# Substitutions in a minibinder designed against PemK

The target is the bacterial growth inhibitor PemK. The site considered here combines a loop region with a helix and tail at the C-terminus, and presents both hydrophobic and charged side chains.

Target sequence: MRRGDIILCALQGDYGKPRPAVVVQTDIVNETHESITLCPLTTHLIDASLFRISILPGKQSGLKQTSQVMVDKITSQKRVKLREKIGELTIDQLKKINAALRFWQDLN

Starting design, a 79-residue minibinder: QKELEDEDGFTDEEYREIHREMMKMRRNYRRKKREREENGGEETEGDKEERRAYEEFEKVAKPFNRRYKRYLARKARQQ

All structures and outcomes here are computed, so rankings reflect predicted interfaces and no affinity has been measured. The starting design has no reliable position on the target. Substitutions always refer to the binder.

## 1. p.Glu49Asp

With p.Glu49Asp, the mutant ranks about level with the starting design, which is retained. The substitution shortens an acidic side chain in helix 3. Neither version docks reliably, so there are no contacts to compare.

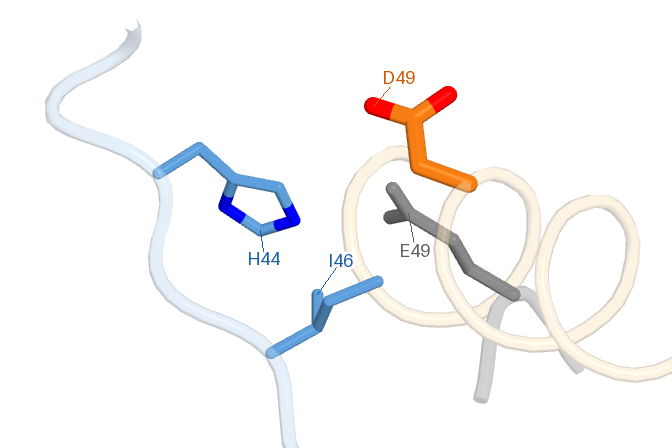
Close-up of p.Glu49Asp with target His44 and Ile46, showing the old side chain in gray, the new one in orange and target residues in blue. Throughout, dashed lines are the polar contacts of just the one model drawn; the text goes by what most predictions agree on, which may be fewer bonds.

## 2. p.Lys24Arg and p.Glu49Asp

The pair p.Lys24Arg and p.Glu49Asp is predicted to be advantageous and becomes the best design so far. A defined complex appears: Arg24 in helix 2 forms a salt bridge with target Asp47, and Asp49 hydrogen-bonds to target His44. Since Asp49 alone made no difference, arginine probably matters, perhaps because its guanidinium group can engage both carboxylate oxygens. It may still need Asp49 alongside it.

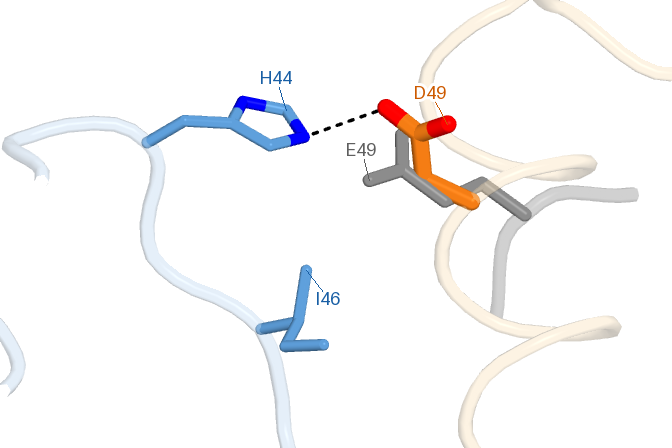
Close-up of p.Glu49Asp with target His44 and Ile46.

## 3. p.Gly9Glu, p.Asp49Ile and p.Arg66Glu

Together, p.Gly9Glu, p.Asp49Ile and p.Arg66Glu rank far lower and are discarded. The mutant has no dependable binding mode. Gly9, in a loop, had grazed target Arg102 and Asn108, while Arg66 in helix 3 had no lasting contact. Isoleucine cannot reproduce the Asp49 hydrogen bond to target His44, and glutamate may constrain the loop, but these effects cannot be separated.

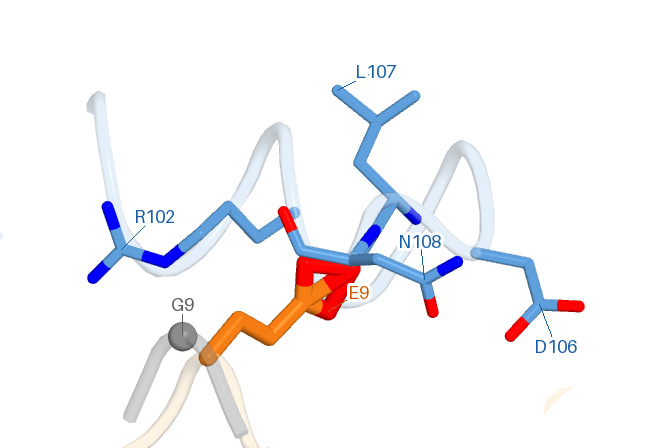
Close-up of p.Gly9Glu with target Arg102, Asp106, Leu107 and Asn108.

## 4. p.Glu14Tyr and p.Glu21Tyr

Combining p.Glu14Tyr with p.Glu21Tyr in helix 2 is predicted to be severely damaging. Glu14 had formed a salt bridge with target Arg102, while Glu21 hydrogen-bonded to target Ser49 and lay against Leu50. The mutant no longer docks reliably. Lost charge pairing or the bulk of the rings could be responsible, and both glutamates stay.

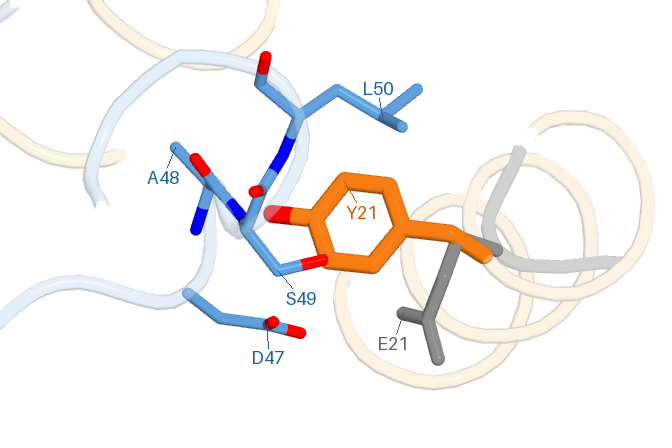
Close-up of p.Glu21Tyr, laid onto the earlier design's pose, with target Asp47, Ala48, Ser49 and Leu50.

## 5. p.Met25Glu

On its own, p.Met25Glu ranks far below the best design so far. Met25 in helix 2 had rested on target Ala48 and Leu50, whereas the mutant finds no settled position. A carboxylate is probably costly to bury against these nonpolar residues, especially near the target's acidic Asp47. Methionine is kept.

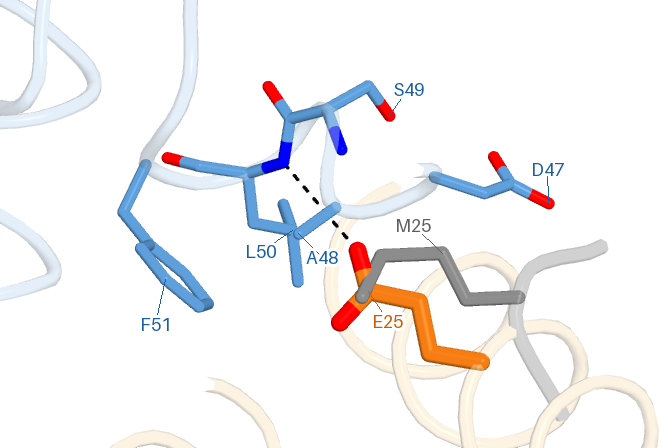
Close-up of p.Met25Glu with target Asp47 through Phe51.

## 6. p.Gly9Gln, p.Ala61Met and p.Phe64Val

The mutant carrying p.Gly9Gln, p.Ala61Met and p.Phe64Val ranks much lower and is dropped. In helix 3, Phe64 had packed against target Phe103, which Ala61 only brushed. Valine offers less surface, methionine may crowd the site, and glutamine enlarges the loop near target Arg102 and Asn108. Any of these could explain why the modelled complex becomes unreliable.

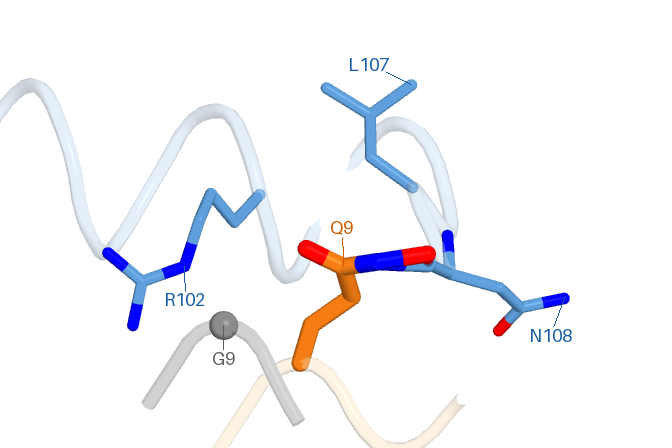
Close-up of p.Gly9Gln with target Arg102, Leu107 and Asn108.

## 7. p.Arg67Phe

The single substitution p.Arg67Phe is predicted to be strongly damaging. Arg67 in helix 3 had made a salt bridge with target Asp106 and a hydrogen bond to the backbone of target Leu107. Phenylalanine can supply neither, which probably explains the loss of a defined binding mode. Arginine remains.

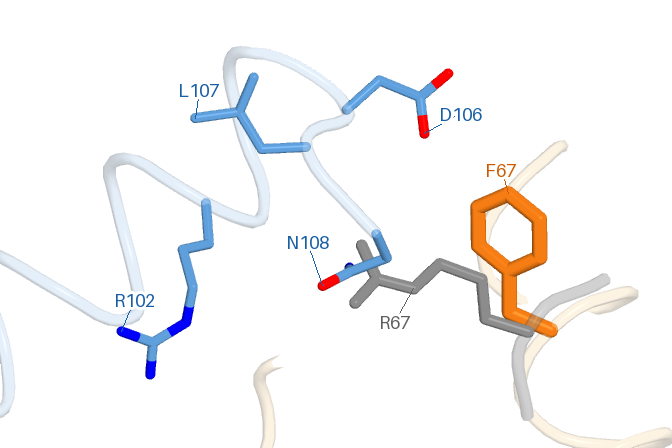
Close-up of p.Arg67Phe with target Arg102, Asp106, Leu107 and Asn108.

## 8. p.Ile18Thr and p.Arg24Gln

With p.Ile18Thr and p.Arg24Gln, both in helix 2, the mutant ranks lower and is set aside. Ile18 had covered target Leu50 and Phe103, and Arg24 had paired with target Asp47. Threonine is smaller and more polar, and glutamine is uncharged. Docking becomes uncertain, plausibly through either change.

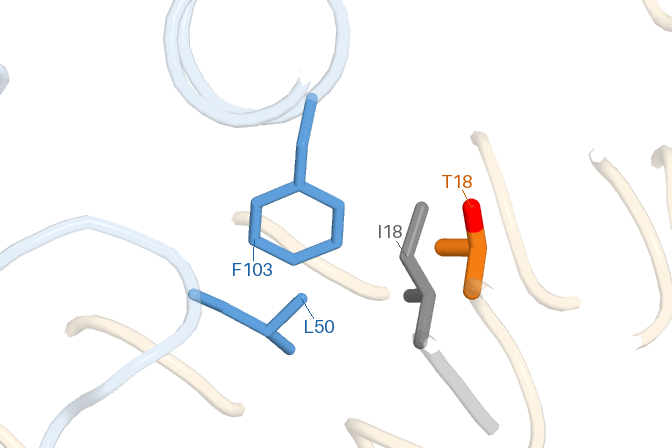
Close-up of p.Ile18Thr with target Leu50 and Phe103.

## 9. p.Pro63Lys

The substitution p.Pro63Lys is predicted to be tolerated, with essentially no change in rank. Pro63 in helix 3 lies against target Asp106, and lysine keeps that contact while adding a salt bridge. The added pairing may be worth little because binder Arg67 already engages this aspartate. Proline is retained.

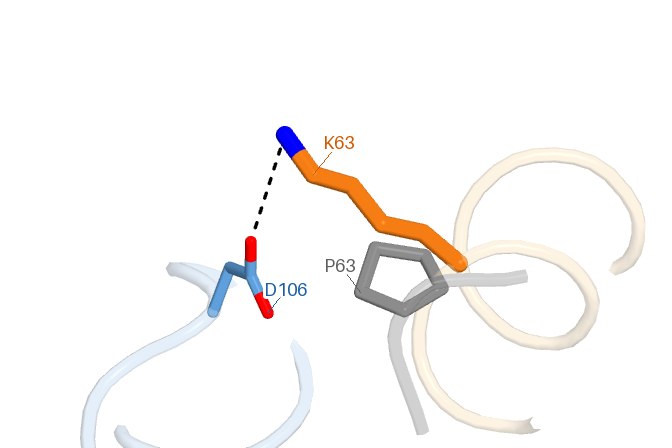
Close-up of p.Pro63Lys with target Asp106.

## 10. p.Glu7Ala

The ranking is about the same after p.Glu7Ala, which is not adopted. Glu7 in helix 1 makes a hydrogen bond to target Asn108 through its backbone, whereas alanine only skims that residue. This suggests that the bond contributes little.

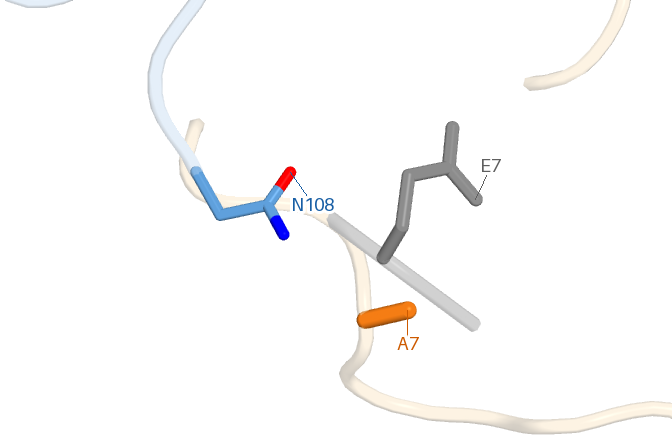
Close-up of p.Glu7Ala with target Asn108.

## 11. p.Glu7Leu, p.Met25Ile and p.Glu50Tyr

Introducing p.Glu7Leu, p.Met25Ile and p.Glu50Tyr together is predicted to be highly damaging, and none is kept. The original residues had contacted three parts of the target: Glu7 at Asn108, Met25 at Ala48 and Leu50, and Glu50 of helix 3 at Ile46. The mutant cannot be placed reliably, and this comparison does not identify which substitution is responsible.

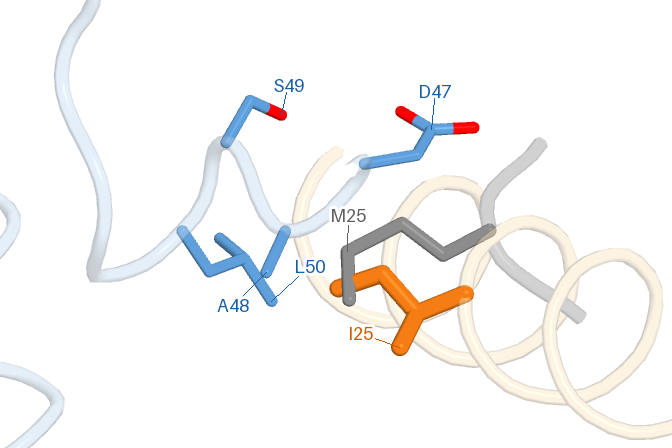
Close-up of p.Met25Ile with target Asp47, Ala48, Ser49 and Leu50.

## 12. p.Glu56Gly

With p.Glu56Gly, the mutant ranks far higher and becomes the best design so far. Glu56 in helix 3 had pressed against target Trp104, which glycine scarcely reaches. Elsewhere, binder Asp49 exchanges its hydrogen bond to target His44 for a salt bridge with Arg52, and binder Phe57 loses contact with target Leu50. Glycine usually destabilizes helices, but removing a charged side chain from beside the tryptophan may let this helix settle more favorably.

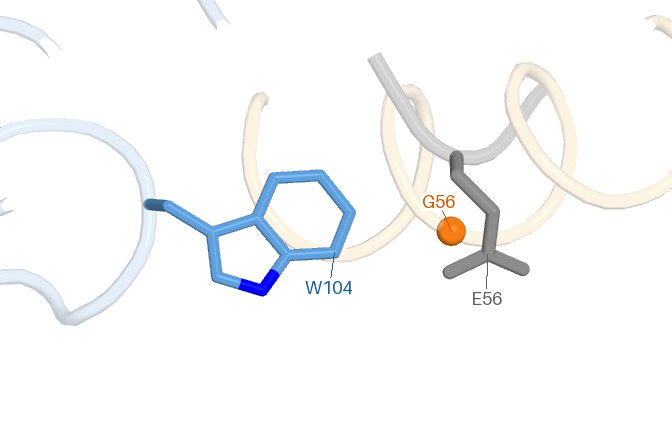
Close-up of p.Glu56Gly with target Trp104.

## 13. p.Asp8Asn

The substitution p.Asp8Asn leaves the rank essentially unchanged and is not carried forward here. Asp8 in helix 1 has only a glancing contact with target Asn108, and asparagine has no persistent one. The charge at this peripheral position appears dispensable.

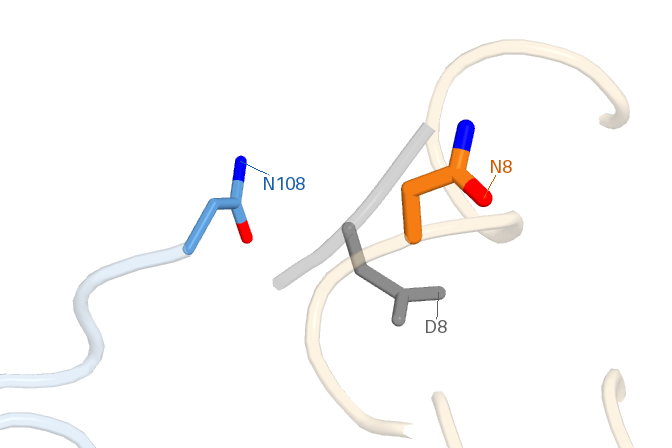
Close-up of p.Asp8Asn with target Asn108.

## 14. p.Arg24Asn

By itself, p.Arg24Asn is predicted to be very damaging, so arginine stays. The short, neutral asparagine loses the salt bridge to target Asp47 and gains no stable partner. Binder Asp49 also loses its pairing with target Arg52, although Arg67 gains a hydrogen bond to the backbone of target Asp106. Together with the lysine and glutamine versions, this suggests that position 24 needs arginine's combination of charge, reach and shape.

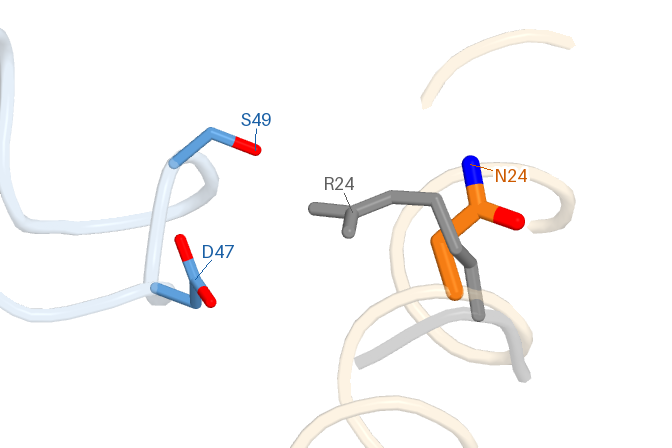
Close-up of p.Arg24Asn with target Asp47 and Ser49.

## 15. p.Phe10Tyr and p.Met25Ile

The combination of p.Phe10Tyr and p.Met25Ile is predicted to be tolerated, without displacing the best design so far. Isoleucine preserves the packing on target Ala48 and Leu50, so hydrophobic character seems more important than methionine itself. In the binder's loop, Phe10 contacts target Arg102 and Phe103, while tyrosine keeps only Arg102. Binder Arg67 loses its bond to the target's Leu107 backbone.

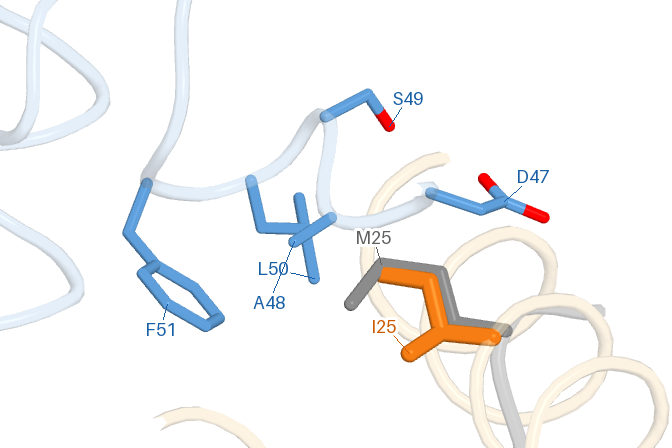
Close-up of p.Met25Ile with target Asp47 through Phe51.

## 16. p.Phe10Tyr

Alone, p.Phe10Tyr ranks about level with the best design so far, which is retained. Tyrosine again keeps target Arg102 but not Phe103, and binder Arg67 again releases the target's Leu107 backbone. Both lost contacts therefore seem expendable, and Ile25 appears to have been neutral in the preceding mutant.

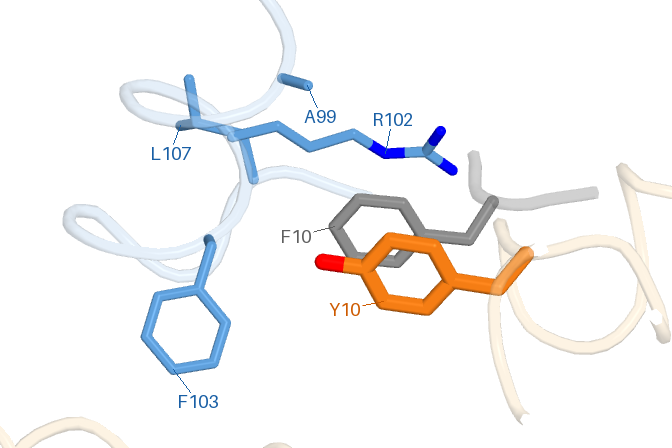
Close-up of p.Phe10Tyr with target Ala99, Arg102, Phe103 and Leu107.

## 17. p.Asp8Asn, p.Phe10Tyr and p.Arg77Ala

Jointly, p.Asp8Asn, p.Phe10Tyr and p.Arg77Ala are predicted to be advantageous, and all are adopted. Tyr10 now lies against target Arg102 and Asn108 and hydrogen-bonds to the latter, while Asn8 lightly touches both. Binder Phe57 regains target Leu50, and Arg67 loses its bond to the target's Leu107 backbone. Position 77 in helix 3 has no lasting target contact before or after. Asn8 and Tyr10 were each neutral alone, so the gain may reflect their cooperation, an indirect effect of Ala77, or both.

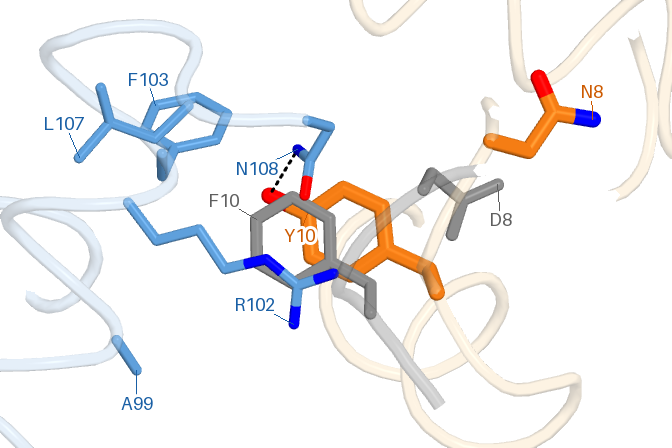
Close-up of p.Phe10Tyr and p.Asp8Asn with target Ala99, Arg102, Phe103, Leu107 and Asn108.

## The best design overall

The best design carries p.Asp8Asn, p.Phe10Tyr, p.Lys24Arg, p.Glu49Asp, p.Glu56Gly and p.Arg77Ala. It ranks far higher than the start, and its interface is predicted with confidence.

Final sequence: QKELEDENGYTDEEYREIHREMMRMRRNYRRKKREREENGGEETEGDKDERRAYEGFEKVAKPFNRRYKRYLARKAAQQ

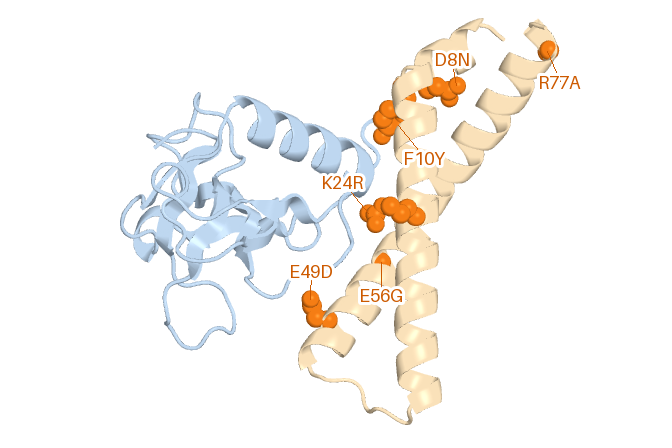
The final complex, with the target in pale blue, the binder in pale orange and side chains that differ from the start as orange spheres.

## What the predictions favor against PemK

The predictions favor a hydrophobic center bordered by complementary charges. Binder Ile18, Met22, Met25, Ala53, Phe57, Val60 and Phe64 cover target Ala48, Leu50, Phe51, Phe103 and Trp104. Position 25 accepts methionine or isoleucine, and glycine is strongly preferred to glutamate at 56, beside target Trp104.

Around this center, the clearest preferences are for Arg24 opposite target Asp47 and Arg67 opposite target Asp106. Binder Glu14 pairs with target Arg102, and Asp49 with target Arg52 and Lys73, although neither is shown to be essential alone. Further hydrogen bonds link binder Asn28 and Tyr54 to target Asp47, Glu21 to Ser49, the Gly9 backbone to Arg102, and Tyr10 to Asn108. Binder positions 7, 8, 10 and 63 tolerate some variation.

The predictions argue against an acidic residue at 25, a short neutral one at 24 and a nonpolar ring at 67. Enlarging Gly9, placing tyrosines at 14 and 21, or shrinking Ile18 or Phe64 also warrants caution, though these substitutions rank lower only as parts of combinations and are untested alone.